The starting design was a 73-residue helical minibinder modelled against the copper chaperone PCu(A)C.

Target sequence: MKLGLALMLAMGTAAAHDYQVGELKIAHPWTRATPPAAKMGGVFLSVNNLSKEGDTLLKAESEVAEQAELHQMSMVDGVMKMRQVPSINVPASGEVKLAPGGLHIMLINLKQALKEGEKIPLKLTFAKAGTVEVKVRVEAMGSQGVAPGAAH

Starting binder sequence: DEEEVSPTDRFLFLEVINILLSKNKDVKLYNFLKSFPNISKKVARELIKEYGDEKPKKKKKLEKLLKKLEEEQ

Here is the predicted structure of the unmutated complex.
Amino acid sequence: MKLGLALMLAMGTAAAHDYQVGELKIAHPWTRATPPAAKMGGVFLSVNNLSKEGDTLLKAESEVAEQAELHQMSMVDGVMKMRQVPSINVPASGEVKLAPGGLHIMLINLKQALKEGEKIPLKLTFAKAGTVEVKVRVEAMGSQGVAPGAAH
Amino acid sequence: DEEEVSPTDRFLFLEVINILLSKNKDVKLYNFLKSFPNISKKVARELIKEYGDEKPKKKKKLEKLLKKLEEEQ
């Protein structure tokens, strides 16, 4: 053990697209390829909570960027706004989606451009389930979220 | 420098374009290109050139809309 510790990172039995930490299932983490000069990238994914207790995504981290933040994008009367949120609730026995135009993880000050076909590490910390590392698939710059074996 | 764009505005510009293109919202896309206050049309053109969409049709649509907008001004 040590235990579990160590294993505070989930064991990632998920094949290419799904991960589990505690009773949370994390599905289809992806991001867009970026232009060469881009300093930011958005990461999208779903979290399905099998527990009867809610959880909260507190933090994200990746070695490919200097920092990551939790953000909400919205368009109000033709004005696009984006704001940092302190956390993202994961409802009991429910799902939260981080998707284009809504909630997402923002990678800030990318150390290099994200290239289509790469996988990048992303560490997620939940208040109750703990920490898990997932691999984020870098999709085409215009992608709306195409996981292998899934359709738009 | 007149050509500087904050990283946030750059990301926001490209993300909105991706969303509106995916939903075929051409009128909203044109209006967005026309009214986005933090990016000049020159910078918008440069960002669109960097757009690496593997669907050339979408890139051509953006370029056509920008040209139309420039002709109206």

The binder sat mainly on its first helix. Its F11 lay over target M40, G41, G42, M82 and M106, while its L12 and V16 met target M80. Binder E15 formed a salt bridge with target R32, and binder N18 made hydrogen bonds to target M141 and Q144. All structures and binding outcomes described here came from prediction, and none from experiment. Each round mutated the best design so far, termed the reference, and was judged against it.

## Round 1: L12W

With L12W, the binder was predicted to bind far worse. Leucine had rested against target M80, whereas the tryptophan variant could not be placed reliably, perhaps because the indole was too bulky for this site.

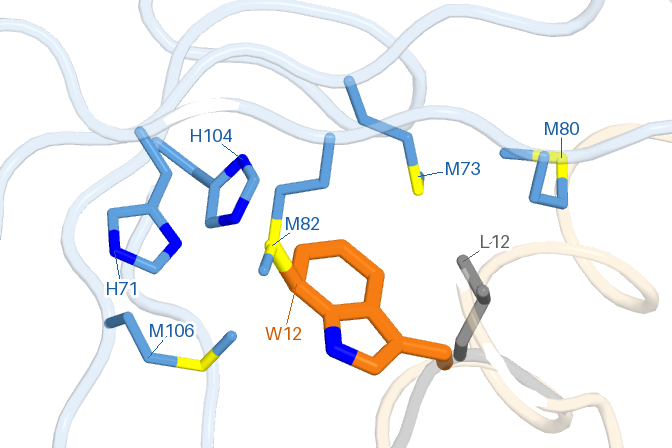
L12W is shown with the old side chain in gray, the new one in orange, and target residues, including M73, M80 and M82, in blue. Throughout, dashed lines are the polar contacts of just the one model drawn; the text goes by what most predictions agree on, which may be fewer bonds.

## Round 2: P7F, L14E, S22Y

Combining P7F, L14E and S22Y sharply decreased predicted affinity. Proline had contacted target K39 and M40, leucine had grazed target P35, and serine had met target Q144. No dependable pose remained, and no single mutation could be blamed.

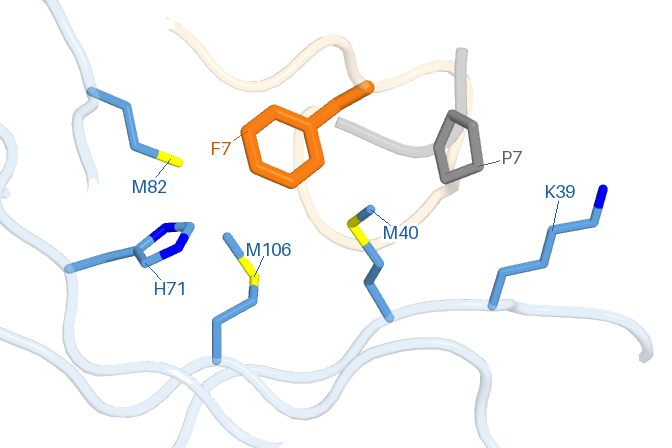
P7F is shown with target K39, M40 and M82.

## Round 3: L12S, E54N

The L12S and E54N variant was predicted to bind much worse, and its placement was uncertain. Binder E54 had only brushed target A140, so removing leucine's hydrophobic contact with target M80 seemed the likelier cause.

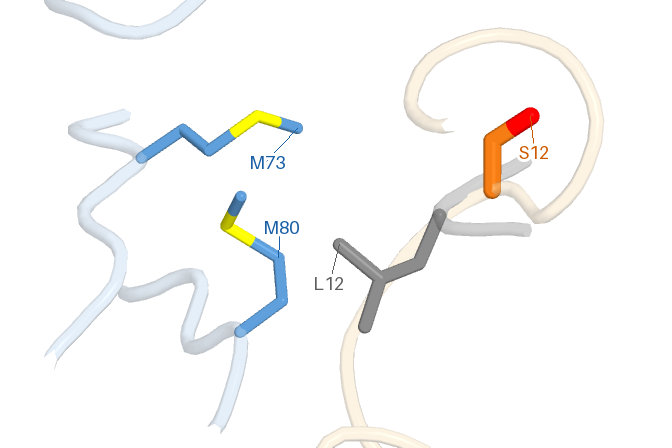
L12S is overlaid on the reference pose beside target M73 and M80.

## Round 4: P7Y, I19A

P7Y with I19A caused a large decrease in predicted affinity and left no credible pose. Alanine may have been too short to replace isoleucine against target P100, or tyrosine may have fitted poorly beside target K39 and M40.

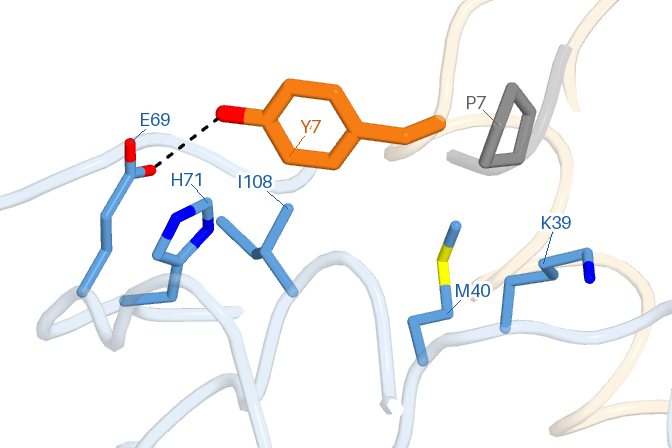
P7Y is shown with target K39, M40 and H71.

## Round 5: F11L, L12Y, E54K

After F11L, L12Y and E54K, predicted affinity fell steeply, and the complex could not be modelled with confidence. The mutations removed the ring over target G41 and G42, introduced a hydroxyl where leucine had met target M80, and reversed a peripheral charge. Their effects could not be separated.

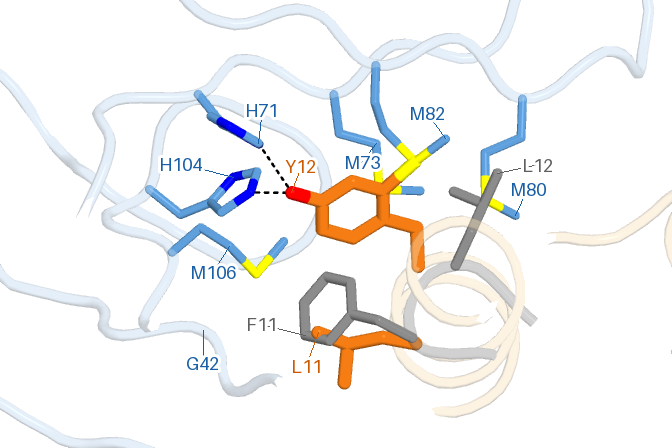
F11L and L12Y are shown with target G42, M80, M82 and M106.

## Round 6: R10M

R10M left predicted affinity essentially unchanged and was not kept. Methionine settled against target P35, which arginine had only skimmed. As the pose shifted, binder L14 gained target R32 and M141, but binder I19 left target P100 and binder E50 left target P35, suggesting that gains and losses cancelled.

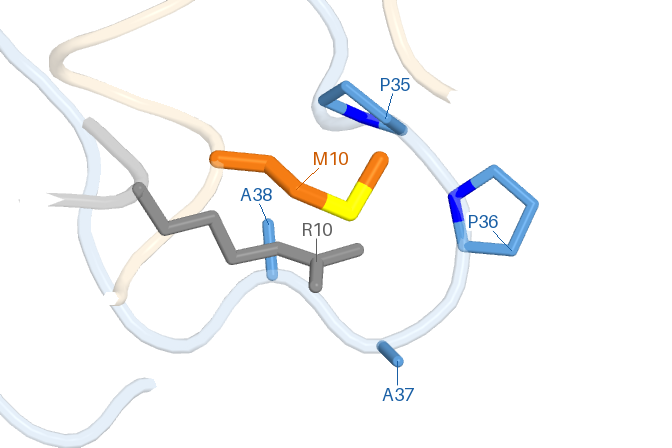
R10M is shown beside target P35, P36, A37 and A38.

## Round 7: E15D, I19V, Y51W

A binder carrying E15D, I19V and Y51W was predicted to bind far worse and had no trustworthy pose. The shorter side chains may have weakened the salt bridge to target R32 and the packing against target P100, although tryptophan's bulk near target M141 could also have contributed.

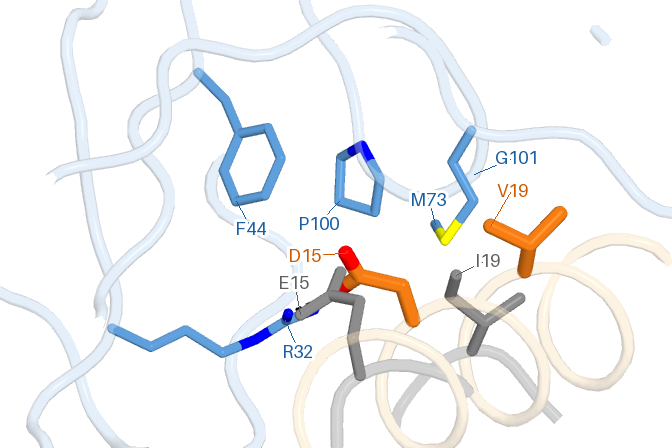
E15D and I19V are shown with target R32, M73 and P100.

## Round 8: R10L, F11M

R10L and F11M together decreased predicted affinity. In a shifted pose, leucine reached target A37. Methionine kept target M40 and G41 and added R32, but lost phenylalanine's contacts with target G42, M82 and M106. A flexible chain probably covered this patch less well than a flat ring. The starting design remained the reference.

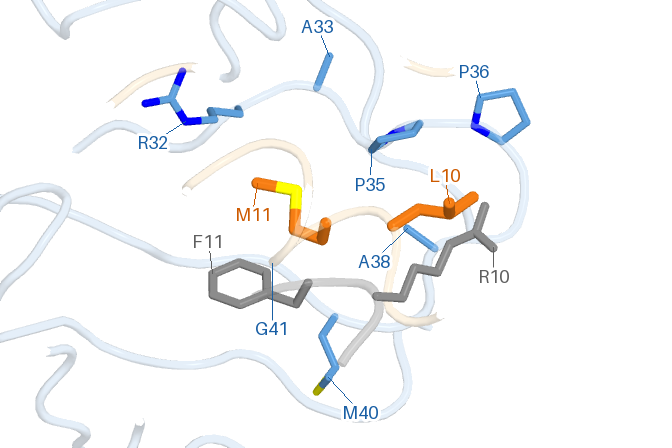
R10L and F11M are shown with target R32, P35, M40 and G41.

## Round 9: N18I

N18I increased predicted affinity and gave a new reference. The hydrogen bonds at this position disappeared, but isoleucine packed against target M141 and G142 as well as R32. Binder S22 gained a hydrogen bond to target Q144, and binder L47 reached target M141. Nonpolar packing apparently suited this loop better than the amide had.

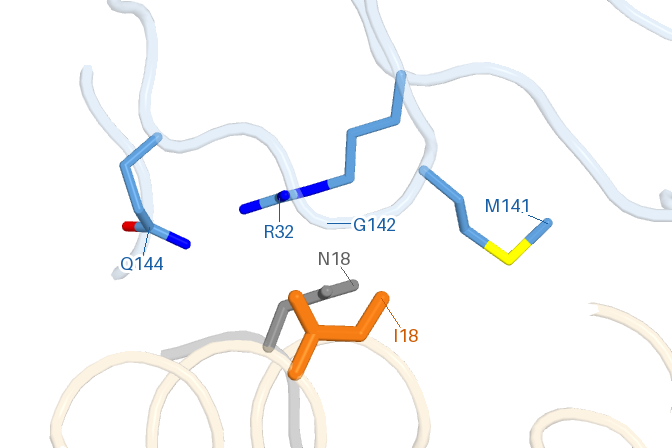
N18I is shown with target R32, M141, G142 and Q144.

## Round 10: T8K, L12F, Y30F

With T8K, L12F and Y30F added, the design was predicted to bind better, and all three were carried forward. Lysine leaned on target M40, which threonine had scarcely reached. Phenylalanine kept leucine's contacts with target M73, M80 and M82 and added K81. Binder position 30 still had no stable contact, but its neighbours L29 and F32 gained target M75 and V79, respectively.

Aromatic rings pack well against methionine, and phenylalanine may have done so without tryptophan's bulk or tyrosine's hydroxyl. Its contribution, however, was never isolated.

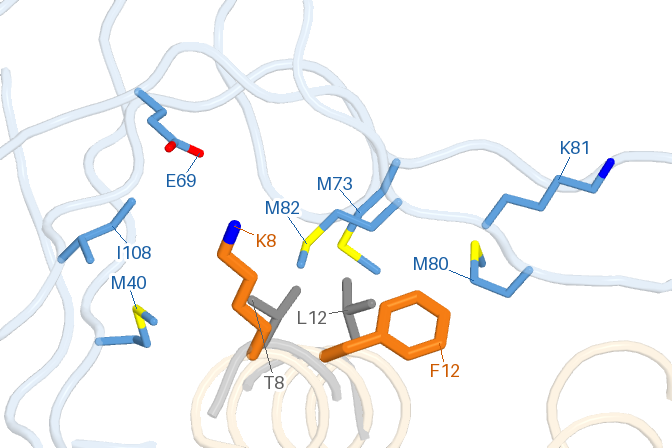
T8K and L12F are shown with target M40, M73, M80, K81 and M82.

## Round 11: I19V, K57E

Predicted affinity decreased with I19V and K57E. Valine still touched target P100, and binder position 57 made no lasting contact before or after, so the local contacts did not explain the result. Elsewhere, despite some gains, binder F11 lost target M40 and binder L29 lost target M75.

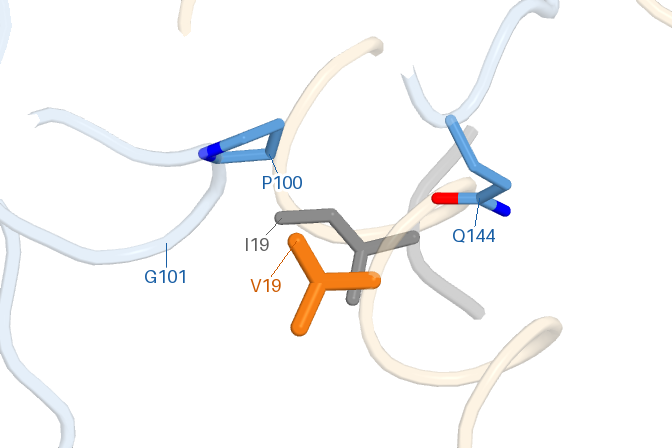
I19V is shown with target P100, G101 and Q144.

## Round 12: N24G, Y51F, E54L

The combination of N24G, Y51F and E54L was predicted to bind worse. Phenylalanine engaged target M141 and G142 more fully than tyrosine had, while the other two positions stayed off the interface. The binder's second helix, however, lost contacts with target M75 and V79, which may have outweighed that gain.

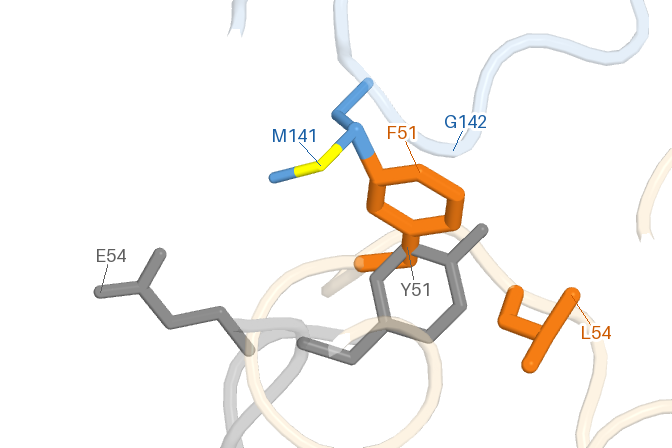
Y51F and E54L are shown with target M141 and G142.

## Round 13: I19V, S22G, K55V

Introducing I19V, S22G and K55V lowered predicted affinity. Binder V19 met target P100 and G101, but glycine gave up most of serine's contact with target Q144, and K55V removed a positive charge near target E116. Second-helix contacts with target M75 and V79 were again lost, leaving several possible causes.

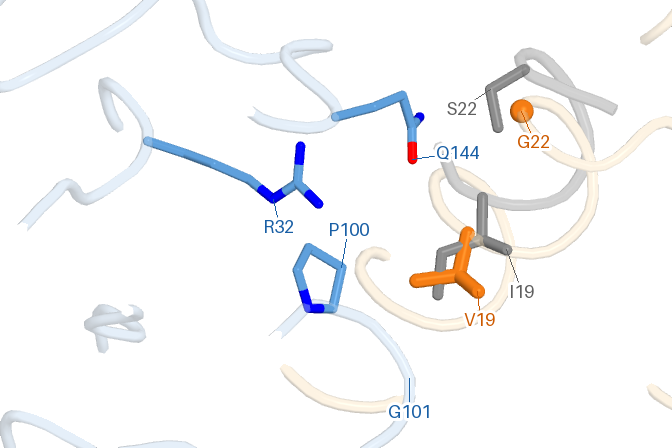
I19V and S22G are shown with target P100, G101 and Q144.

## Round 14: I18R

I18R alone greatly decreased predicted affinity. Arginine formed a hydrogen bond to the backbone of target M141, but lost isoleucine's packing against target G142 and brought a positive charge close to target R32. Repulsion between the two arginines was a likely cause.

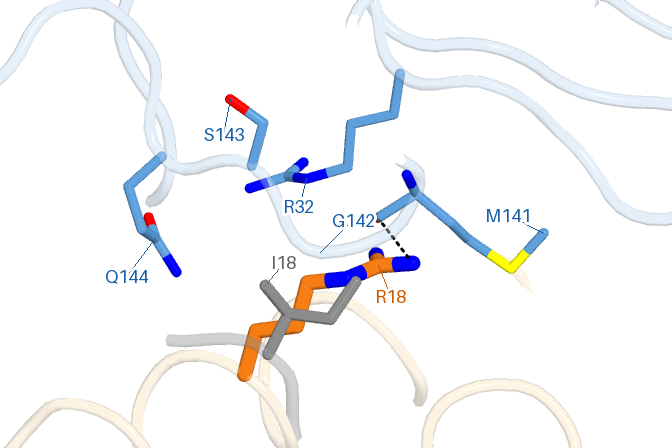
I18R is shown with target R32, M141, G142 and Q144.

## Round 15: P7D, L47R

The P7D and L47R variant was predicted to bind better and replaced the round 10 design as the reference. Aspartate kept proline's contacts with target K39 and M40, arginine kept leucine's with target M141, and binder K58 gained target G142. A negative charge may have complemented target K39, but no salt bridge appeared there, and neither mutation was tested alone.

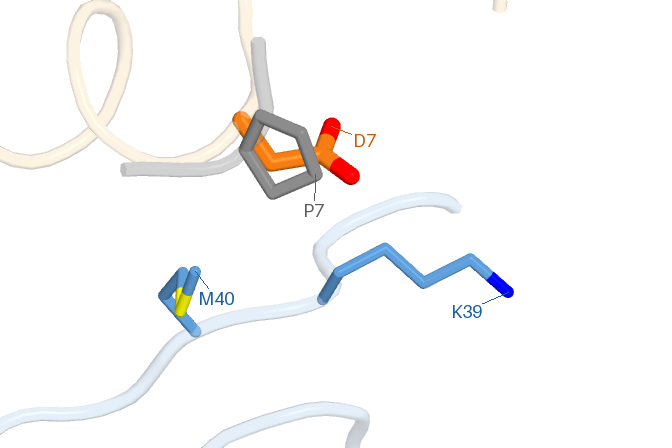
P7D is shown beside target K39 and M40.

## Round 16: F11N

Following F11N, the design was predicted to bind far worse. Phenylalanine had spanned target M40, G41, G42, M82, H104 and M106, whereas the variant had no reliable placement. A small polar amide probably could not cover this largely nonpolar surface.

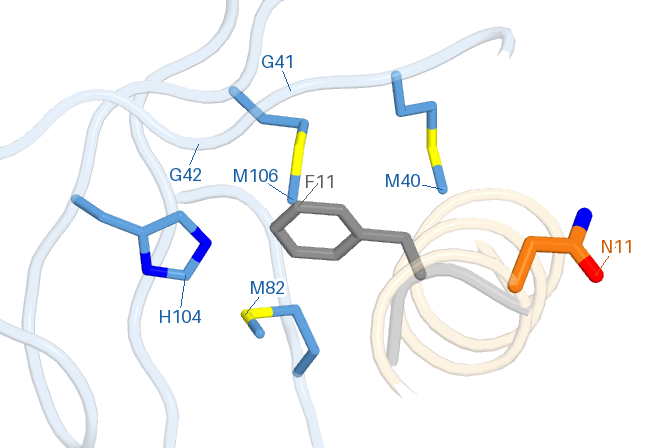
F11N is shown with target M40, G41, G42, M82, H104 and M106.

## Round 17: R47L, E50I

R47L and E50I produced a large drop in predicted affinity. The restored leucine did not hold arginine's contact with target M141, and binder position 50 moved from target P35 to M141. The salt bridge between binder K55 and target E116 also disappeared. The third helix may have been seated less well, though either mutation could have been responsible.

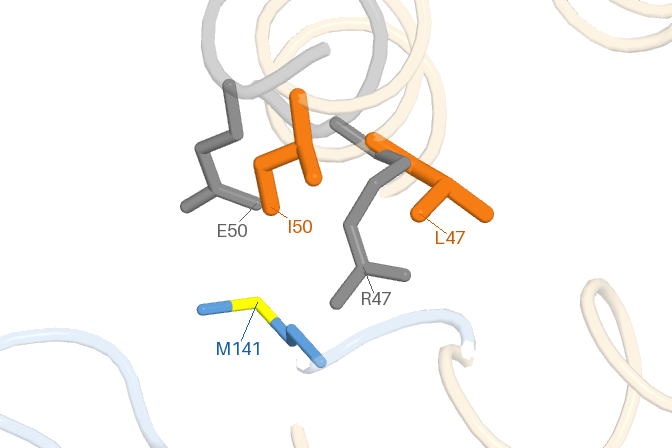
R47L and E50I are shown near target M141, with the reference binder overlaid on the new pose.

## The resulting design

The round 15 design was the best overall and was predicted to bind far better than the start, with a confidently modelled interface. It carried P7D, T8K, L12F, N18I, Y30F and L47R.

Final binder sequence: DEEEVSDKDRFFFLEVIIILLSKNKDVKLFNFLKSFPNISKKVARERIKEYGDEKPKKKKKLEKLLKKLEEEQ

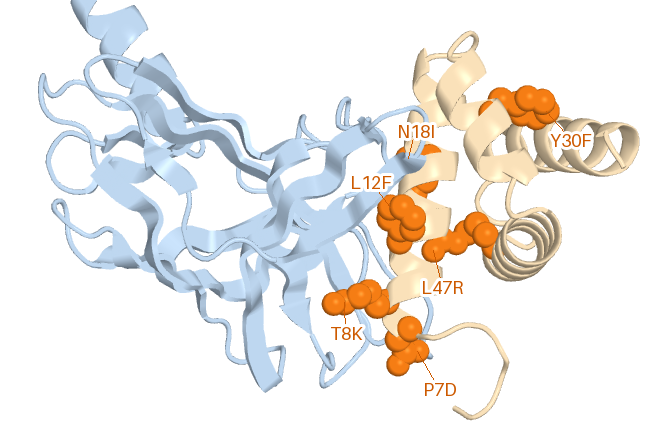
The final complex is shown with the target in pale blue, the binder in pale orange, and side chains that differ from the start as orange spheres.

The predictions favored a largely hydrophobic first-helix face laid across the target's methionine-rich strands. The clearest preferences, supported by single mutations, were phenylalanine at binder position 11, over target G41 and G42, and isoleucine at position 18, beside target R32. Combined mutations gave more tentative support to binder F12 among target M73, M80 and M82, binder E15 paired with target R32, and binder I19 against target P100. Around this core, the favored design placed its D7 by target K39, its second helix on target M75 and V79, its R47 on target M141 and its K55 opposite target E116.

The predictions argued against a small polar residue at binder position 11, tryptophan at 12 and positive charge at 18. Less directly, they also disfavored shortening the side chains at 15 and 19 or giving up the second helix's contacts.